Designing a minibinder against a bacterial anti-sigma factor antagonist

The surface that the binder covered on this bacterial anti-sigma factor antagonist was built mostly from helices. It offered a patch of leucine, isoleucine and methionine side chains, mixed with serines and accompanied by lysines and aspartates. The binder, a helical protein of 73 residues, met this surface mainly with its first two helices.

Target sequence: MFNTMRIEIEAPTSAGQAVIQLHGKLDANTTMIVEQTLLSEIAAGQKHLVIDCANMDFISSAGLKALIMAIKKTKVFGGTITLVALQKNVKDVLDMSGLLPLFIIQDTRAGTAK

Starting binder sequence: SEEERERLKKELREKKRLVLQLEIFFLMQKDKEYVRFVINLFPIIKEYYKSGKAKEEYEKAKKEVKELEEKLK

Backbone model:
């Protein structure tokens, strides 16, 4: 059991936001692929990322690293990262770490879920 | 007492936050731009970075978390 993370990149929204779905666990074993994916999208010019977290059921300190690298990169260009549908345990980790204010937090993809 | 229990819970949350922030710092410390970003996000980490005591404070905080968790059982 090698990789417990599946990543889906959707076509950009009508507002031009890159939408990335994370499925599985974001931890030391999976943080590299998530990190590479997020940074690659930002390097390709995606200033505003939407990360759909509905199916991400775990995050560790190693996983938080990927999010920090992404948010640092987007801030260089005045961009944002929106975290959508965070599960309670994952949101609690972000809150406990003090990182939650760096992100836009939404319960749903308003206007895109319909 | 209930007041003491709430004080201990608050202290536990603060120590767990410190442990997480130091773990993030250690994971990112090879790259000076990420180090600079992380220490500017977290004032206590900046203090420990400047004093050179981050590793010492990390081990201390982990021990304190265990002690606080035991008290709250």
């Amino acid at each position: 059991m090698f990789n417990t993370m599946r990543i889906e990149i959707e076509a950009p929204t009508s507002a031009g936001q890159a939408v990335i779905q994370l499925h599985g666990k974001l931890d030391a074993n999976t943080t590299m692929i998530v990190e590479q994916t997020l940074l690659s999208e930002i390097a390709a010019g995606q200033k505003h990322l939407v990360i759909d977290c509905a199916n991400m059921d775990f995050i560790s300190s190693a996983g938080l690293k990927a999010l920090i690298m992404a948010i640092k990169k987007t801030k260089v260009f005045g961009g944002t990262i929106t975290l959508v549908a965070l599960q309670k345990n994952v949101k609690d980790v972000l809150d406990m770490s003090g990182l939650l204010p760096l992100f836009i937090i939404q319960d749903t993809r308003a206007g895109t879920a319909k | 007492s209930e007041e003491e229990r709430e004080r201990l819970k608050k202290e536990l949350r603060e120590k767990k936050r410190l442990v997480l922030q130091l773990e993030i710092f250690f994971l990112m410390q090879k790259d000076k731009e990420y180090v600079r970003f992380v220490i500017n996000l977290f004032p206590i980490i900046k203090e420990y970075y400047k004093s050179g005591k981050a590793k010492e404070e990390y081990e201390k905080a982990k021990k304190e978390v265990k002690e606080l968790e035991e008290k709250l059982k």

All structures and outcomes described here came from a structural model, so they are plausible predictions that no experiment has checked. A script chose the substitutions, which were always in the binder, and each variant was built from the best design so far and compared with it.

1. L27I/E33F weakened the modelled interaction. In the binder's first helix, Leu27 had rested against the target's Ser61 and Ala62, and isoleucine kept those partners. In the second helix, Glu33 had formed a salt bridge with the target's Lys72, whereas phenylalanine found no lasting contact. Losing the charge pair was the more visible explanation, although isoleucine, which branches close to the backbone, may also have suited the helix less well. Neither substitution was kept.

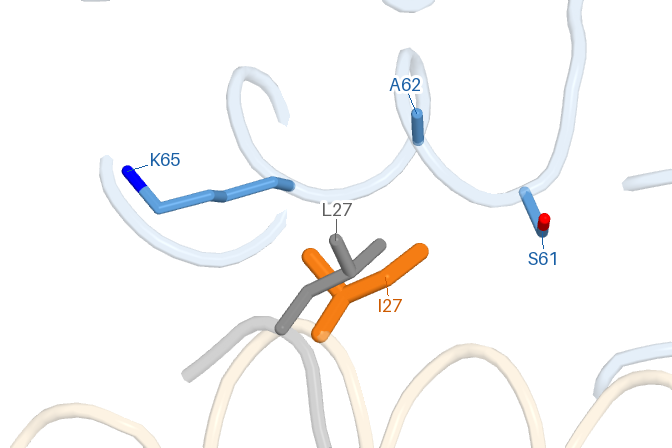
L27I is shown beside the target's Ser61, Ala62 and Lys65, with the old side chain in gray, the new one in orange and target residues in blue. These views use one predicted model apiece and draw its polar contacts as dashes; only those that persist from model to model count as bonds in the text.

2. With R17E/F37L, predicted binding was greatly reduced, and the pair was discarded. Arg17, in the first helix, had hydrogen-bonded to the backbone of the target's Asp95 and Met96 and lain against Met96. Phe37, in the second, had covered the target's Ile68, Ile71, Lys72 and Lys75. The model could not place the variant reliably, so there were no new contacts to read. A negative charge near Asp95 may have been unfavorable, and leucine offered less surface than the ring, but their effects could not be separated.

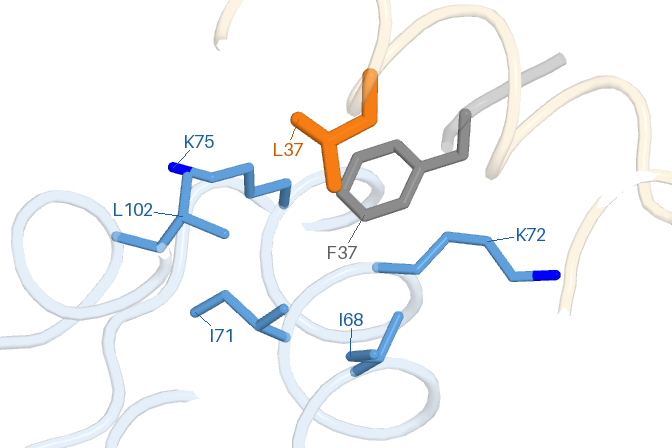
F37L is shown with the target's Ile68, Ile71, Lys72, Lys75 and Leu102.

3. The variant R17K/I44G was inferior by the score. Lysine preserved the positive charge at binder position 17, but it lost arginine's backbone hydrogen bonds and only grazed the target's Met96. Position 44, in the third helix, had no persistent contact with the target as either isoleucine or glycine. Since glycine tends to loosen helices, the cost could have arisen within the binder as well as at the interface. The starting design remained the best design so far.

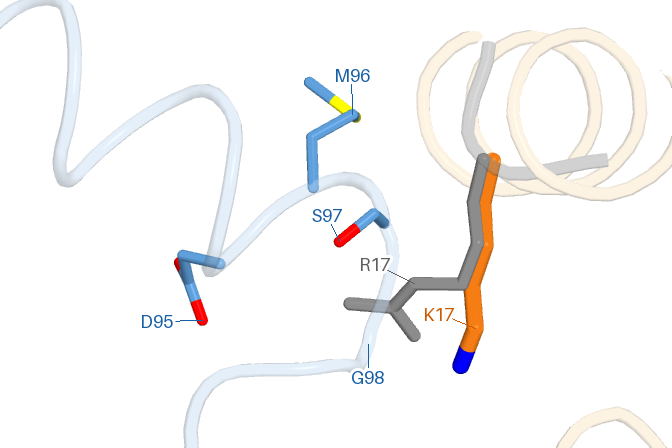
R17K is shown next to the target's Asp95, Met96, Ser97 and Gly98.

4. E23Y/V38Y left predicted binding about unchanged and was not adopted. In the first helix, Tyr23 still lay against the target's Ser61 but lacked the hydrogen bond that Glu23 had made to it. In the second, Tyr38 packed against the target's Ile68, which valine had scarcely reached. Meanwhile, the binder's Ile24 lost Ile68 and its Leu27 lost Ser61. The added aromatic bulk seemed to trade one set of contacts for another.

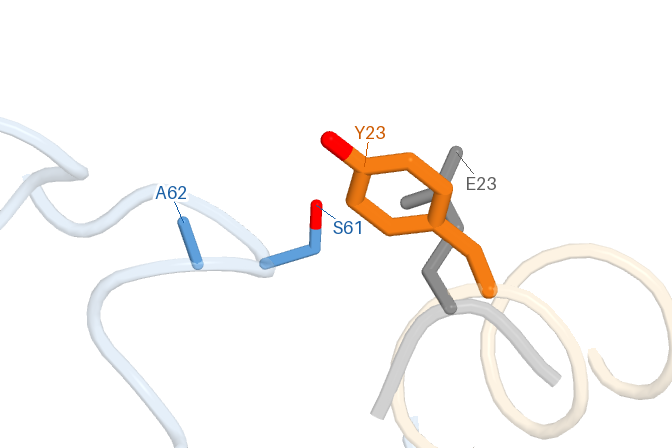
E23Y is shown with the target's Ser61 and Ala62.

5. The single substitution I24Y made the modelled interaction much weaker and was rejected. Ile24, in the first helix, had nestled against the target's Leu64 and Ile68, and with tyrosine there the model found no dependable binding arrangement. Because nothing else had changed, the loss belonged to this position. The likely reading was that the site suited a compact hydrocarbon side chain and could not accommodate a long ring with a polar tip.

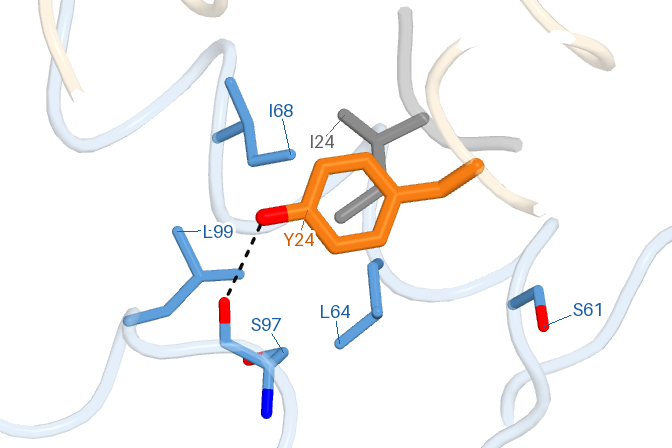
I24Y is shown among the target's Ser61, Leu64, Ile68, Ser97 and Leu99.

6. Y34F/F37H, both in the second helix, was expected to hurt binding badly. Tyr34 had leaned on the target's Met69 and Lys72, but Phe34 lay against Ile68 instead. His37 held none of the contacts that Phe37 had made. The disturbance reached the first helix, where the binder's Ile24 and Met28 both lost Ile68 and Leu27 lost Ser61. This suggested that the binder had shifted away from its original hydrophobic fit, though either substitution could have caused the shift. Both were dropped.

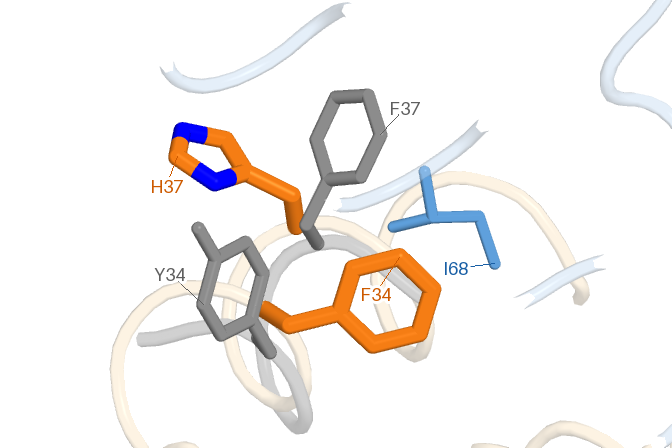
Y34F/F37H is shown near the target's Ile68, with the old binder superimposed on the new pose.

7. Predicted binding improved with K30G/Y34N, which became the best design so far. Asn34, in the second helix, stayed against the target's Met69 and formed a hydrogen bond with Lys72, where tyrosine had only packed. A small amide is a natural partner for a lysine's charged tip. Position 30, in the loop between the first two helices, had no stable target contact before or after, but glycine may have eased the turn. The gain came despite the binder's Leu27 losing Ser61, and it could be credited only to the pair.

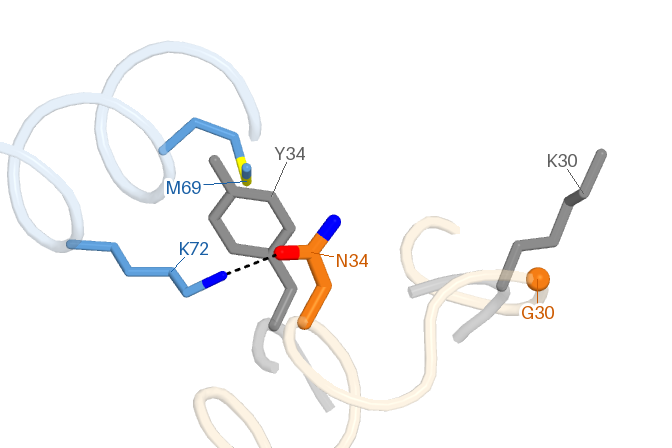
K30G/Y34N is shown with the target's Met69 and Lys72.

8. D31S/F37E was superior by the score, and both substitutions were carried forward. Loop position 31 made no sustained contact with the target in either form. Phe37 had by then been resting on the target's Ile68 and Lys72, and glutamate kept only Lys72, an electrostatically suitable neighbor, although no salt bridge was seen. Elsewhere, the binder's Leu27 gained Lys65 and its Leu41 gained Ile68, while Met28 lost Met69. The helices may have settled more favorably, through the loop change, the removal of the ring or both.

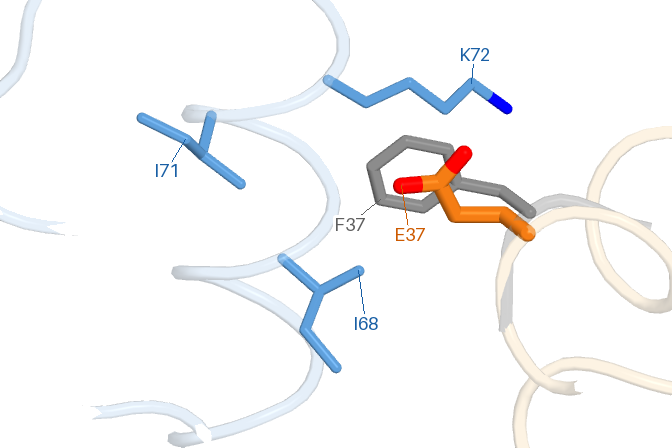
F37E is shown beside the target's Ile68, Ile71 and Lys72.

9. R17G strengthened the modelled interaction and gave a new best design so far. Arginine's hydrogen bonds to the backbone of the target's Asp95 and Met96 disappeared, and glycine merely brushed Met96 and Ser97. The binder's Leu20 also lost its contact with Met96. These losses did not explain the gain. One possibility was that removing a long side chain let the first helix sit more comfortably against the target, which outweighed the hydrogen bonds.

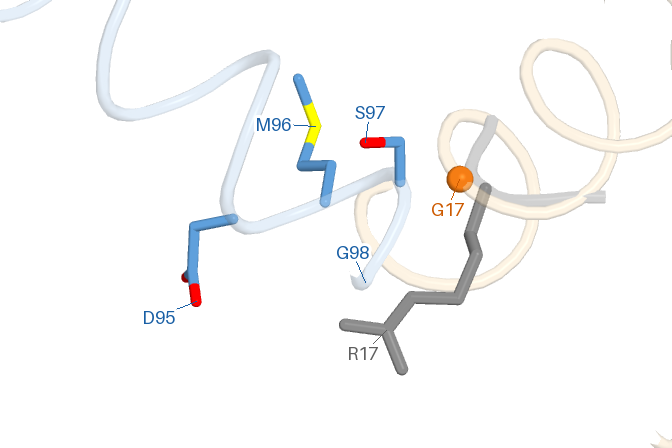
R17G is shown with the target's Asp95, Met96, Ser97 and Gly98.

10. After E37F, predicted binding was essentially unchanged, so Glu37 stayed. The restored ring in the second helix reached the target's Ile68 and Lys75 as well as Lys72. The binder's Met28 regained Met69, but Leu41 lost Ile68, as though positions 37 and 41 shared access to that residue. This reversal cautioned against crediting glutamate alone for the gain in variant 8, although position 17 had also changed in the meantime.

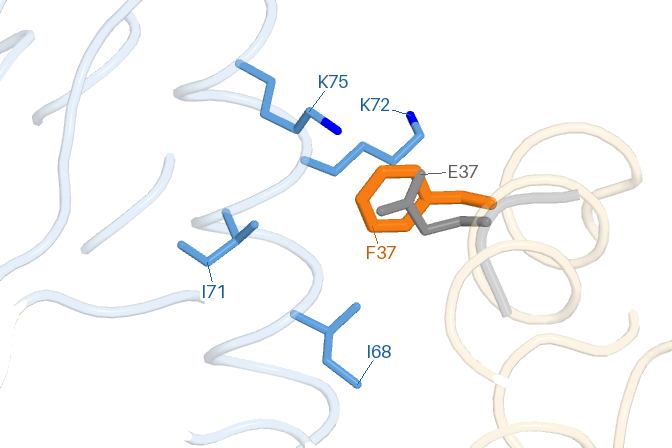
E37F is shown against the target's Ile68, Ile71, Lys72 and Lys75.

11. Predicted binding fell with L41E, and leucine was retained. Leu41, in the second helix, had bridged the target's Ile68 and Leu102, whereas glutamate touched only Leu102. Beyond the lost packing, a carboxylate beside hydrocarbon side chains gives up some of its water without receiving a polar partner in return. That probably made glutamate a poor match for this part of the surface.

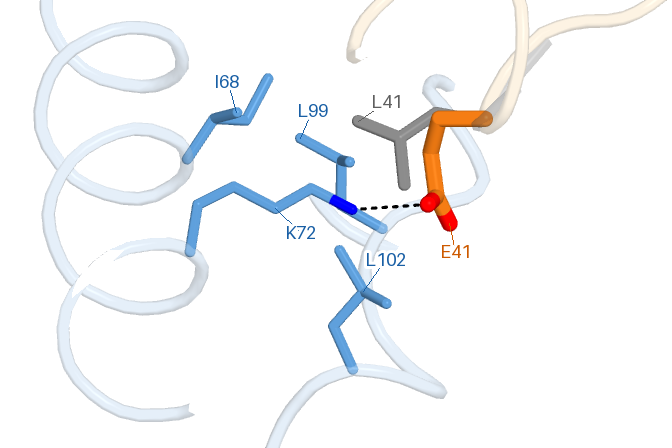
L41E is shown with the target's Ile68, Lys72, Leu99 and Leu102.

12. E37M made little difference to the modelled interaction and was not taken up. Methionine kept the contact with the target's Lys72 and added Ile68, while the binder's Met28 again picked up Met69. Acidic, aromatic and flexible hydrophobic side chains had now performed similarly at this second-helix position. It therefore appeared tolerant in this background, and extra packing there brought no evident benefit.

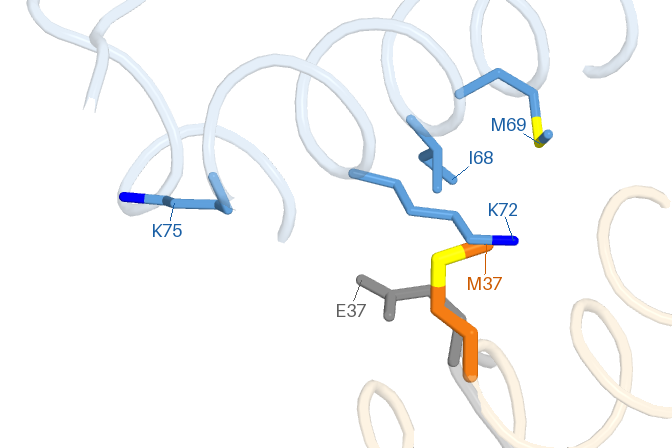
E37M is shown near the target's Ile68, Met69, Lys72 and Lys75.

13. L20N/M28Q, both in the first helix, proved far inferior by the score and was set aside. Leu20 had fitted among the target's Ser61, Leu64, Val93 and Ser97. Asparagine kept Ser61 and hydrogen-bonded to Ser97 but gave up Leu64 and Val93. Gln28 kept the target's Lys65 but lost methionine's contact with Ile68. The binder's Glu23 and Asn34 also stopped packing against Ser61 and Met69, respectively. The two amides had apparently sacrificed hydrophobic packing that a new hydrogen bond could not replace, though the share of each was unknown.

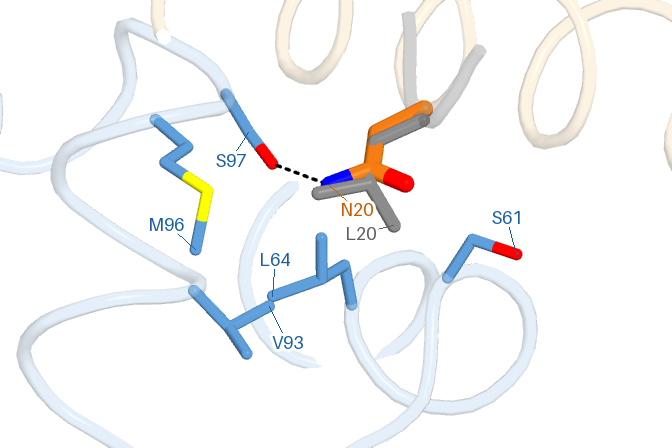
L20N is shown among the target's Ser61, Leu64, Val93, Met96 and Ser97.

14. I24H/M28L sharply reduced predicted binding, and neither substitution was kept. In the first helix, Ile24 had contacted the target's Leu64 and Ile68, and Met28 its Lys65 and Ile68. The variant could not be positioned on the target with any certainty. Histidine, like tyrosine in variant 5, put a ring with polar atoms into a hydrocarbon site, making it the likelier cause. Branched leucine may also have fitted less well than flexible methionine, but it was not tested alone.

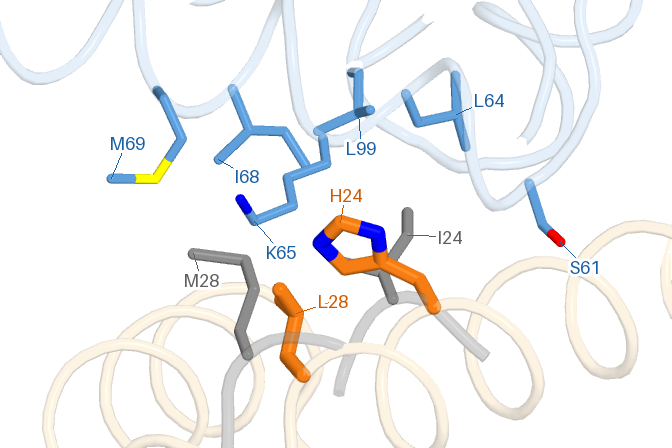
I24H/M28L is shown with the target's Ser61, Leu64, Lys65, Ile68, Met69 and Leu99.

15. G17Q was expected to hurt binding, so glycine remained in the first helix. Glutamine packed against the target's Met96 and hydrogen-bonded to its backbone, and the binder's Leu20 regained Met96 too. However, Leu20 lost Ser61, and the binder's Arg13 lost a salt bridge with the target's Asp92. Together with variant 9, this suggested that a long side chain at position 17 made local contacts at the expense of the fit of the helix as a whole.

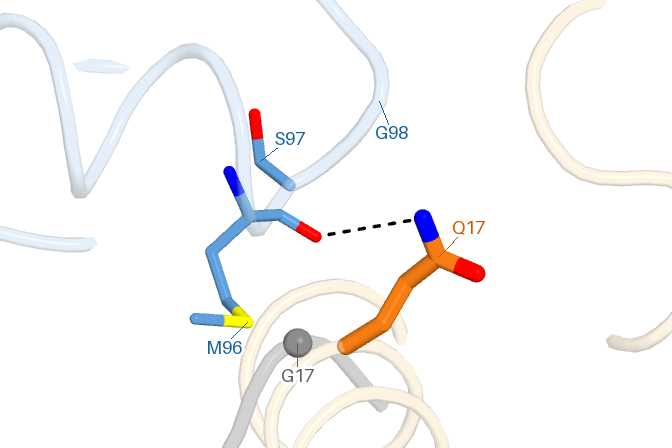
G17Q is shown beside the target's Met96, Ser97 and Gly98.

16. The modelled interaction became much weaker with K16E/E23T, and this first-helix pair was rejected. Glu16 lay against the target's Met96 as lysine had, but it reversed the charge in the neighborhood of Asp92 and Asp95, which may have caused repulsion. The shorter Thr23 still touched the target's Ser61 but lost the hydrogen bond. That bond had also disappeared in variant 4 with little net effect, so the charge reversal was a reasonable suspect, although the contacts alone did not account for so large a drop.

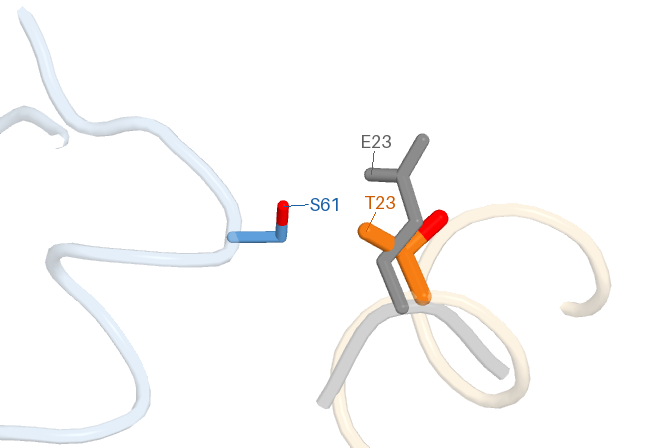
E23T is shown next to the target's Ser61.

The best design overall was variant 9, which carried R17G/K30G/D31S/Y34N/F37E. It was far superior to the starting design by the score, and its interface was predicted with confidence.

Final binder sequence: SEEERERLKKELREKKGLVLQLEIFFLMQGSKENVREVINLFPIIKEYYKSGKAKEEYEKAKKEVKELEEKLK

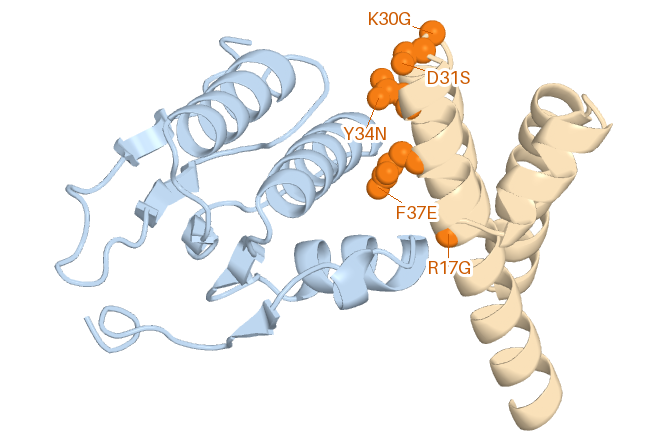
The whole final complex is shown with the target in pale blue, the binder in pale orange and the side chains that differ from the start as orange spheres.

Against this target, the predictions favored a hydrophobic center with no added rings or polar groups. The binder's Leu20 and Ile24 covered the target's Leu64, Val93 and Ile68, while Met28 and Leu41 also met Ile68 and Leu41 reached Leu102. Leu27 against the target's Ala62 and Lys65, and Phe42 against its Leu99, extended this packing. The clearest things to avoid were a polar ring at binder position 24, a charge at 41, and amides at 20 and 28 together.

Around that center, the predictions favored complementary polar groups. The binder's Arg13 paired with the target's Asp92 and Asp95, with Lys16 nearby on Met96, and variants that put glutamate at 16 or 17 fared poorly. At the other end, the binder's Glu33 and Asn34 engaged the target's Lys72, while Gln21 and Glu23 hydrogen-bonded to the Ser97 backbone and to Ser61. Glycine was preferred to arginine or glutamine at position 17, and the small loop residues Gly30 and Ser31 accompanied gains without being tested alone. Position 37 accepted glutamate, phenylalanine or methionine. Overall, the model favored preserving the central fit over adding contacts at its edges.